The target is a putative metallo-hydrolase from bacteria, and the sequence used here may be just one domain of it. The site of interest is a stretch of leucine-rich strands, bordered by loops and by a helical patch bearing lysines. The binder is a 68-residue minibinder. All structures here are computer models, and every effect on binding is predicted from them rather than measured.

Target sequence: MRILKDLYFYPWMSMQENNANTVFIDGPVPTLIDPGHSHLFNNVADGMLRDGIDPGRIKLVIFTHGHPDHVESTDRFDEKVLRAISKKEYLYLQEEGRELFVATGAQLPAKSFDLLLSEGSLTLGDKDLHVILTPGHSPGSICLYYPREKVLISGDTLFYLGVGRTDLPGGDLDQLGESIRRLSTLDIEYVIPGHGDLLKGRKAIEKNFQIILSEFFA

Starting binder: NRIVDLTPDDDDDDVKPRAETLEPDEDDEDDEDALIITSKYKKGDKTYTKVYKKDKNGLRLVEKIVEN

A model of the two together, with the target as the first chain:
């Protein structure tokens, strides 16, 4: 479903299985964000085809963090497709982050990542994104902020009236609170979370931040 | 293929290098399918810009700029 020019949202709406919401940014570097579980990727691919987008055009995949419901589909893409994750999350996956894959029986991606992200500007053709390190749900979780359209792709840091859990390996509630406080200073018209409903409108989003900060981090 | 690390490098402060490829891009993938990815970050008082171009072996650094 198209949200804005070159910006597409493919929500996971089934309550029977946990999976990530997916974002696609079209342009000179067609970029998919959080494609979810490998066996569930047809939900995204079918959504893209309904929007007139060939999934074969994807050139870059960005993972907001390394939990199985976000990274498992890494091996579904052609070897020429670039795979990006934050450096901190990459290192986490090599050590403490393995525990979640062992506990759930999920497979770590067989293909390595191609690009280790840091906080700063990331330019993908005519799309200028800000990579924001937002530790808390995991040590190397990121958000992607698109300042031109005032879009925050929040992964599992921030949801509608909720936050990512911090009780899994590498979770930290105090870090999550600090991350969310930093995000609350951004000029945001859209929040696209890793799970649940998309948020639209500056006032609704400001209220969502107020409720979250008072209820979870007072 | 080599992993491209966009994080700040301890050696970033030494020089303003141009990306050094002594060979031209030998792959015909640099036409319509060429990808250019630019990373920019601050470290101290300096701003670092790194420009990468995709070839058959992944992304390669083609320009590095340091500004005060």

At the start, the binder's N-terminal loop lies along target Asp114 to Ser118, while its second strand makes backbone hydrogen bonds with target Ser121 and Thr123. Each round mutates the best binder so far, called the reference, and is judged against it.

Round 1. What happens with Ile3Asn, Asp5Leu and Leu6Phe in the N-terminal loop, plus Leu35Lys in the second strand?

Result: The modelled interface deteriorates sharply, and the variant cannot be placed reliably. In the reference, Ile3 rests on target Tyr90 and Leu116, Asp5 forms a salt bridge with target Lys87, Leu6 lies along target Leu115 to Leu117, and Leu35 meets target Val29 and Lys59. Polar replacements at 3 and 35 may spoil hydrophobic packing, but no single mutation can be blamed.

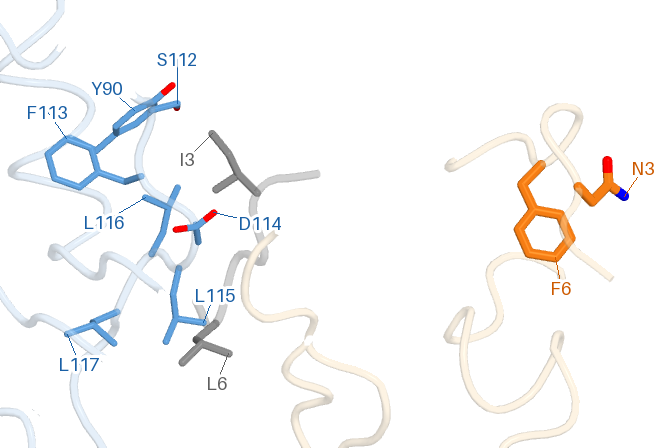
Leu6Phe and Ile3Asn laid onto the reference pose near target Tyr90 and Ser112 to Leu117, with old side chains gray, new ones orange and target residues blue. In every panel, a dashed line is a polar contact in that particular model; the description keeps to bonds found in a majority of the models.

Round 2. How does the binder fare with Asp5Ser and Glu29Asp in loops, and Tyr41Gln and Lys54Phe in strands?

Result: The set is strongly disfavored by the calculation. Ser5 gives up the salt bridge to target Lys87, and binder Val4 comes off target Leu115. Phe54 keeps the old lysine's contact with target Leu82 and adds target Lys80, evidently without compensating. Binder position 41 only grazes the target, and 29 stays clear of it.

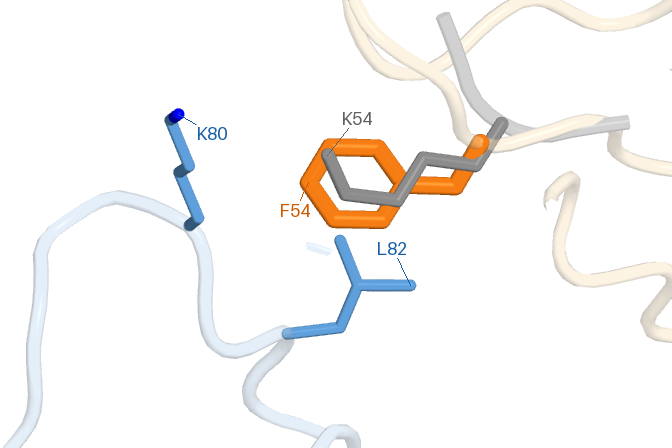
Lys54Phe beside target Lys80 and Leu82.

Round 3. What about Ala19Val and Thr21Ile in the first strand, Glu32Pro in a loop and Glu63Lys in the fourth strand?

Result: Predicted affinity increases, and all four mutations enter the new reference. None of these positions holds a steady contact before or after, so the contacts do not explain the gain. Valine and isoleucine suit strands and proline stiffens loops, which might steady the binder's fold.

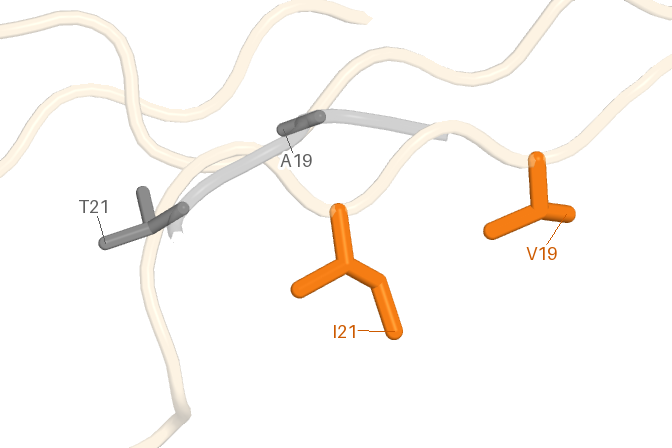
Ala19Val and Thr21Ile, with the old binder laid onto the new pose and no target residue close enough to draw.

Round 4. What does an aromatic ring do in the N-terminal loop, with Ile3Tyr?

Result: Predicted affinity is essentially unchanged, so Ile3 stays. Tyrosine keeps isoleucine's contacts with target Tyr90 and Leu116 and also reaches target Asp114. As the pose shifts, binder Asp11 and Lys16 gain salt bridges to target Lys87 and Glu119, but binder Leu6 loses packing. The changes seem to cancel.

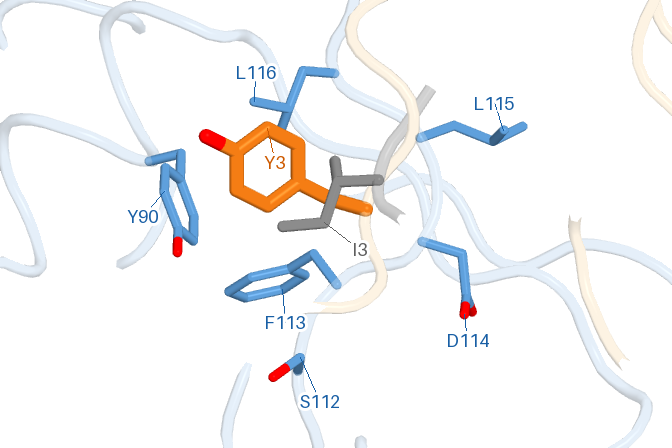
Ile3Tyr near target Tyr90, Asp114 and Leu116.

Round 5. How does Ile37Thr, in the second strand, compare?

Result: Predicted affinity decreases steeply. Ile37 sits against target Leu124, whereas Thr37 merely brushes target Leu82 and Leu115. The pose moves, and binder Val4 and Leu6 lose packing too. Threonine keeps the branched shape but is smaller and carries a hydroxyl, probably a poor match for these leucines.

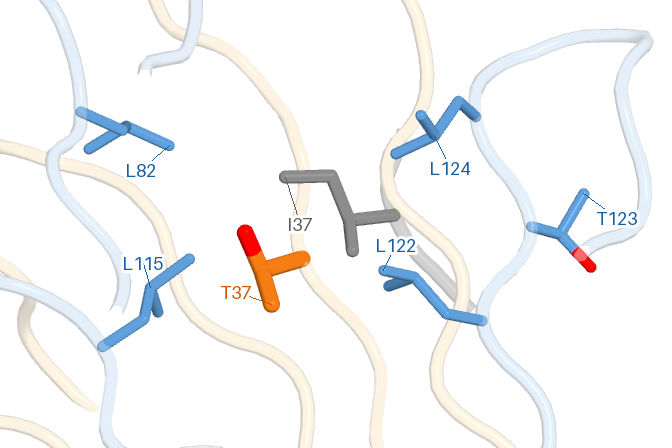
Ile37Thr among target Leu82, Leu115, Leu122 and Leu124.

Round 6. What follows from reversing a loop charge with Asp5Lys?

Result: The modelled interface deteriorates. The salt bridge to target Lys87 disappears, and Lys5 only skims target Ser112 and Phe113. In the shifted pose, binder Ile3 leaves target Tyr90 and Leu116. Repulsion between the lysines is a plausible cause.

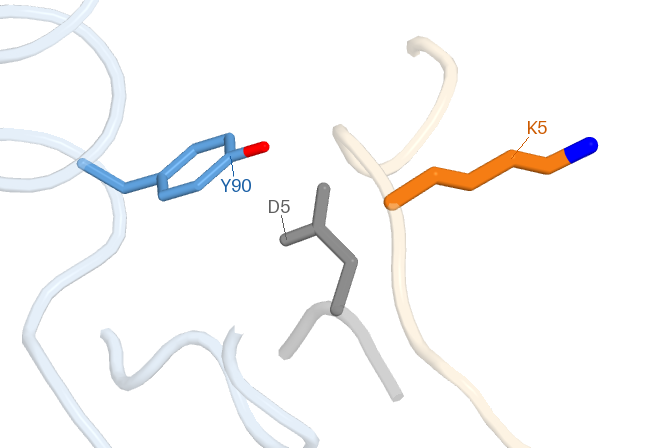
Asp5Lys and target Tyr90, with the old binder laid onto the new pose.

Round 7. Further along that loop, what is the effect of Thr7His?

Result: The calculation has no real preference, and Thr7 is retained. Threonine touches target Lys87 and Ser118, and histidine only Ser118. Binder Asp9 picks up a salt bridge to target Lys87, perhaps offsetting the loosening of binder Leu6.

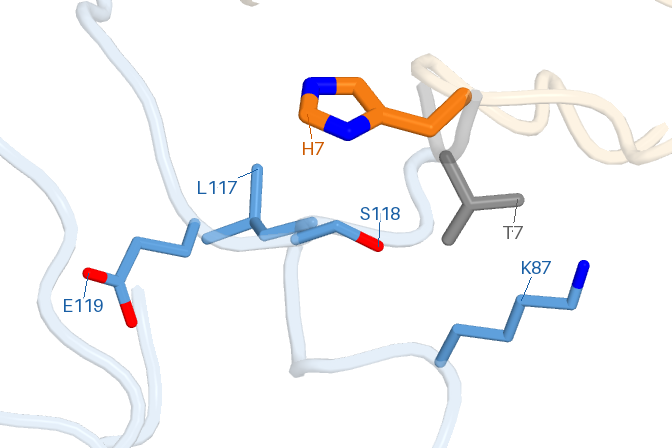
Thr7His near target Lys87, Ser118 and Glu119.

Round 8. Where do Val4Thr and Asp5Ser in the loop, with Lys40Pro and Tyr41Arg in the second strand, take the design?

Result: Predicted affinity decreases. Val4's backbone hydrogen bonds to target Asp114 and Leu116 give way to glancing contacts, and Ser5 trades target Lys87 for the Phe113 backbone and Leu116. Pro40, which has no amide hydrogen to donate, loses the backbone bond to target Ser121, and Arg41 makes no lasting contact. Binder Pro17 and Val19 take over at target Ser121 in a shifted pose. The mutations' separate effects are unknown.

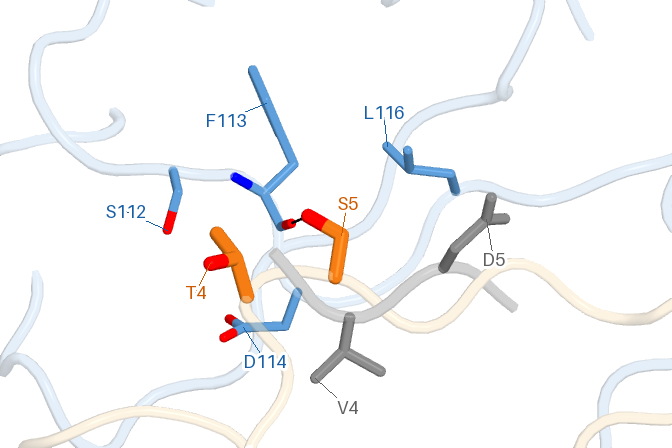
Asp5Ser and Val4Thr near target Ser112 to Asp114 and Leu116, with the old binder laid onto the new pose.

Round 9. What if the second strand carries Ile37Ala?

Result: This mutation is heavily disfavored by the calculation. The contact with target Leu124 vanishes, the pose shifts, and binder Leu6 slips off target Leu116 and Leu117. Alanine is nonpolar but small, so together with threonine it suggests that position 37 needs hydrophobic bulk.

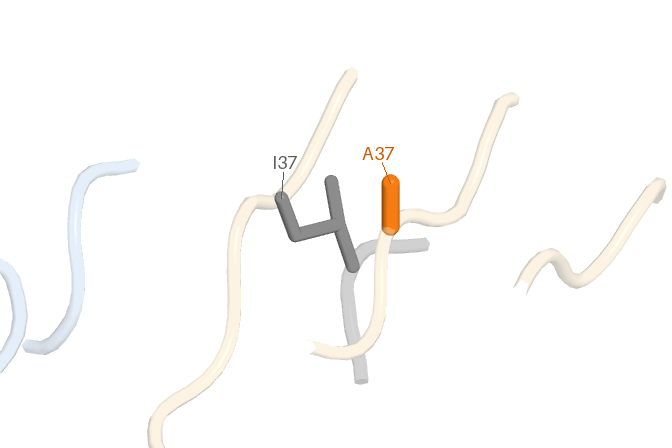
Ile37Ala, with the old binder laid onto the new pose and no target residue within drawing range.

Round 10. Back in the N-terminal loop, how does Asp5Tyr do?

Result: The modelled interface improves, and Tyr5 joins the reference. The salt bridge is gone, but tyrosine packs against both target Lys87 and Leu116. A ring can cover lysine's aliphatic stem and a neighboring leucine without bringing a like charge, which may be why it outdoes both aspartate and lysine. The pose also shifts. Binder Leu6 loosens, while binder Thr7 and the Asp9 backbone form hydrogen bonds to target Ser118 and Lys87, and binder Asp13 pairs with target Lys88.

In this reference it is the binder's first strand that runs along target Ser121 to Gly125, the edge its second strand used at the start.

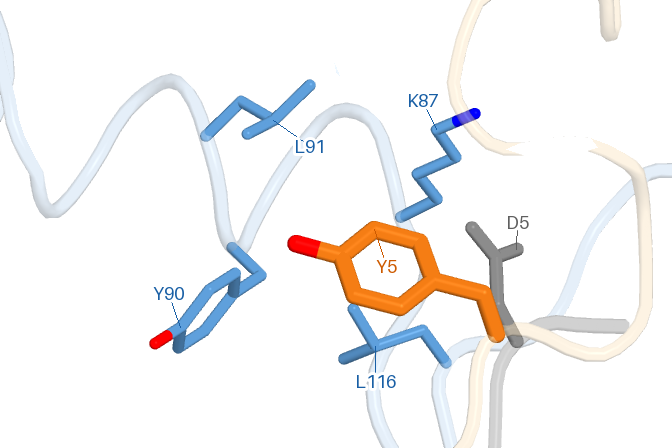
Asp5Tyr among target Lys87, Tyr90, Leu91 and Leu116.

Round 11. How does the second strand respond to Ile37Glu?

Result: Predicted affinity falls a long way, and no dependable pose emerges. Ile37 now lies against target Leu82, where a carboxylate would probably be costly to bury. Like threonine and alanine, glutamate cannot supply a large nonpolar surface.

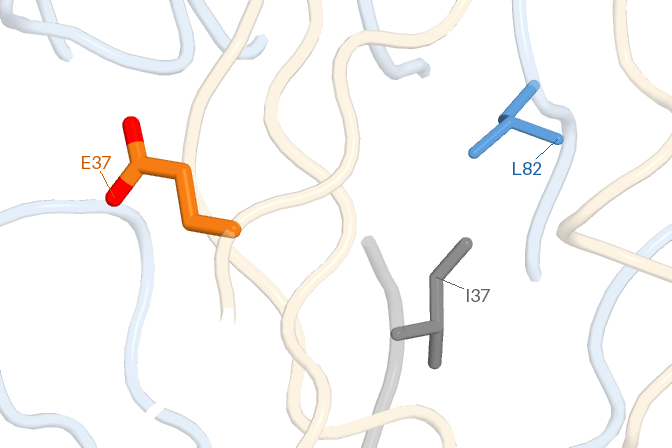
Ile37Glu laid onto the reference pose beside target Leu82.

Round 12. What comes of Glu23Asp, in the loop after the first strand?

Result: The modelled interface deteriorates badly. Glu23 rests on target Pro28 and forms a salt bridge with target Lys59, and Asp23 does neither. The pose shifts, also breaking the link between binder Asp13 and target Lys88. The charge is the same, so the missing methylene, and the reach it gives, is the likely explanation.

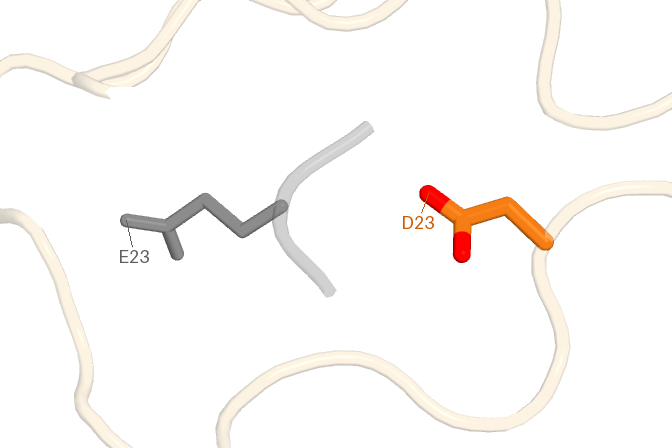
Glu23Asp, with the old binder laid onto the new pose and no target residue near enough to show.

Round 13. What do the loop mutations Ile3Ala, Asp9His and Asp10Gln do alongside Leu59Ala in the fourth strand?

Result: The calculation strongly disfavors the combination, and the binder's placement becomes uncertain. The alanines shorten Ile3, which covers target Tyr90 and Leu116, and binder Leu59, which meets target Asp114. The other mutations remove negative charge near target Lys87, where Asp9 bonds through its backbone and Asp10 makes only light contact. Either kind of loss could contribute.

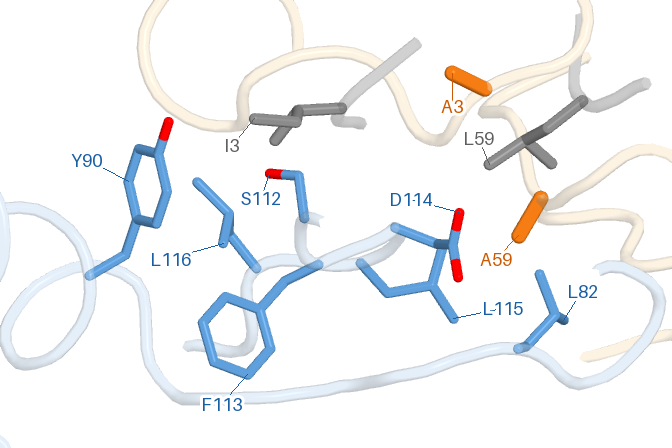
Ile3Ala and Leu59Ala laid onto the reference pose near target Leu82, Tyr90 and Asp114 to Leu116.

Round 14. What is the outcome of Asp9Leu, Lys16Glu and Asn57Lys in loops, with Ile21Pro in the first strand?

Result: Predicted affinity decreases, and the binder adopts a different pose. Ile21 nestles against target Val29, Leu122 and Leu124 and makes backbone hydrogen bonds with target Thr123 and Gly125. Proline, a poor strand residue, keeps none of this. Position 16 exchanges its salt bridge with target Glu119 for contact with target Leu116, Leu9 leaves target Lys87, and position 57 remains out of contact. This round cannot separate these losses.

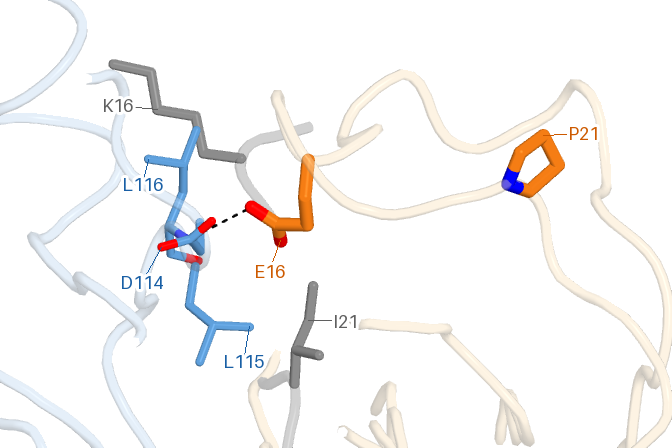
Ile21Pro and Lys16Glu with target Asp114 to Leu116, the old binder laid onto the new pose.

Round 15. Near the N-terminus, what does Arg2Gln change?

Result: The modelled interface is about as good as before, and Arg2 stays. Both side chains only brush target Asp114, so the positive charge appears to contribute little.

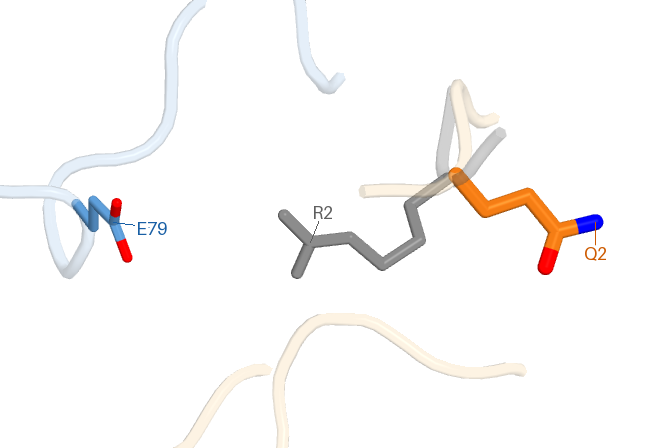
Arg2Gln with target Glu79.

Round 16. What happens when the first strand carries Ile21Arg?

Result: There is a large decrease in predicted affinity. Arg21 loses isoleucine's hydrophobic contacts and backbone bonds alike. The binder's second strand returns to target Ser121 and Thr123, as in the starting design. A long, charged side chain presumably cannot settle among target Val29, Leu122 and Leu124.

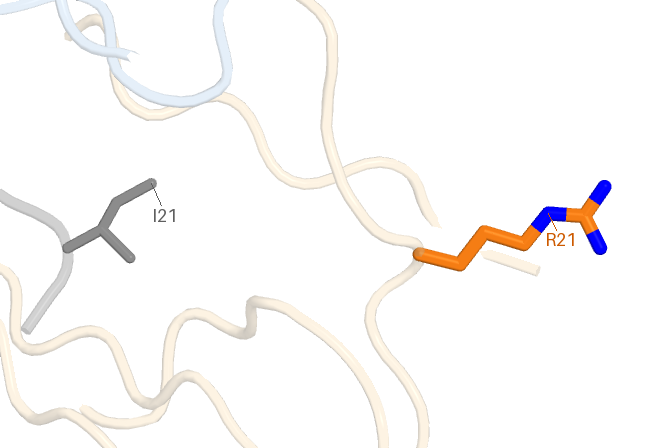
Ile21Arg, with the old binder laid onto the new pose and no target residue close enough to draw.

Round 17. And how does Ile21Val fare at the same position?

Result: The modelled interface deteriorates greatly here too. Valine is hydrophobic and just one methylene smaller, yet it holds no steady contact. The second strand again takes the target's edge, and binder Ile3 and Tyr5 lose target Tyr90 and Lys87. With arginine, this suggests that first-strand pairing depends on a close nonpolar fit at position 21.

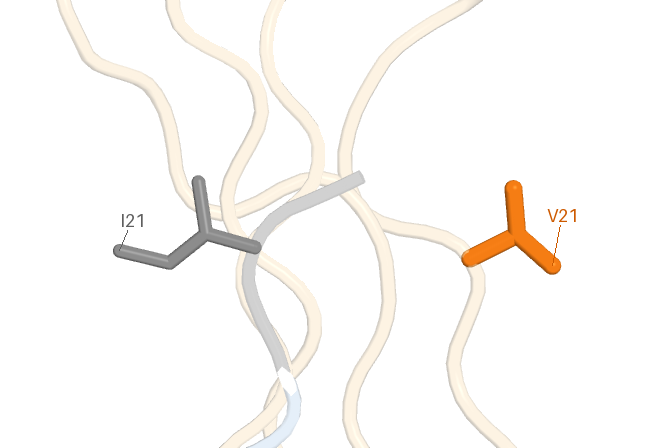
Ile21Val, with the old binder laid onto the new pose and no target residue within drawing range.

The best design overall is the reference from round 10, carrying Asp5Tyr, Ala19Val, Thr21Ile, Glu32Pro and Glu63Lys. Its predicted affinity is far above that of the start, and its interface is modelled with confidence.

Final binder: NRIVYLTPDDDDDDVKPRVEILEPDEDDEDDPDALIITSKYKKGDKTYTKVYKKDKNGLRLVKKIVEN

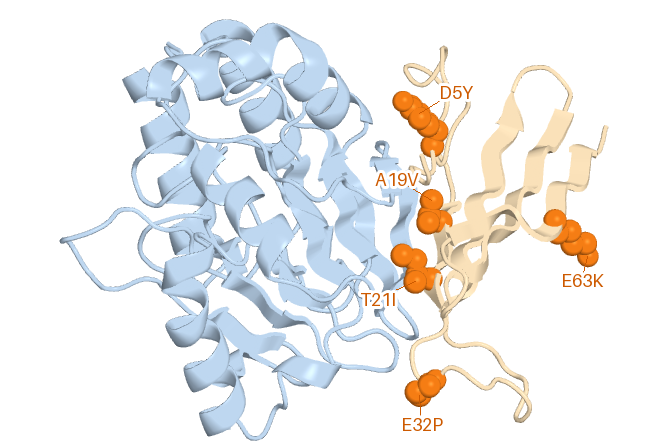
The whole final complex, with the target pale blue, the binder pale orange and side chains that differ from the start as orange spheres.

So what does this target want from a binder? The predictions favor a strand that pairs with the backbone of target Ser121 to Gly125, supported by hydrophobic side chains. Binder Val19 meets target Leu122, Ile21 fits against target Val29, Leu122 and Leu124, and Ile37 covers target Leu82. Isoleucine is preferred over every replacement tried alone at 21 and 37.

They also favor an N-terminal loop held by Val4's backbone bonds to target Asp114 and Leu116, with a large hydrophobic or aromatic residue at 3 against target Tyr90, and tyrosine at 5 across target Lys87 and Leu116. Around the rim, binder Glu23 needs its full length to reach target Lys59. Binder Asp13, Lys16 and Asp33 pair with target Lys88, Glu119 and Lys80 respectively, though none is tested alone. Binder positions 2 and 7 tolerate the polar swaps tried.

The calculations advise against smaller or charged residues at binder positions 21 and 37, lysine at 5, shortening Glu23 and, less certainly, proline in a strand that pairs with the target.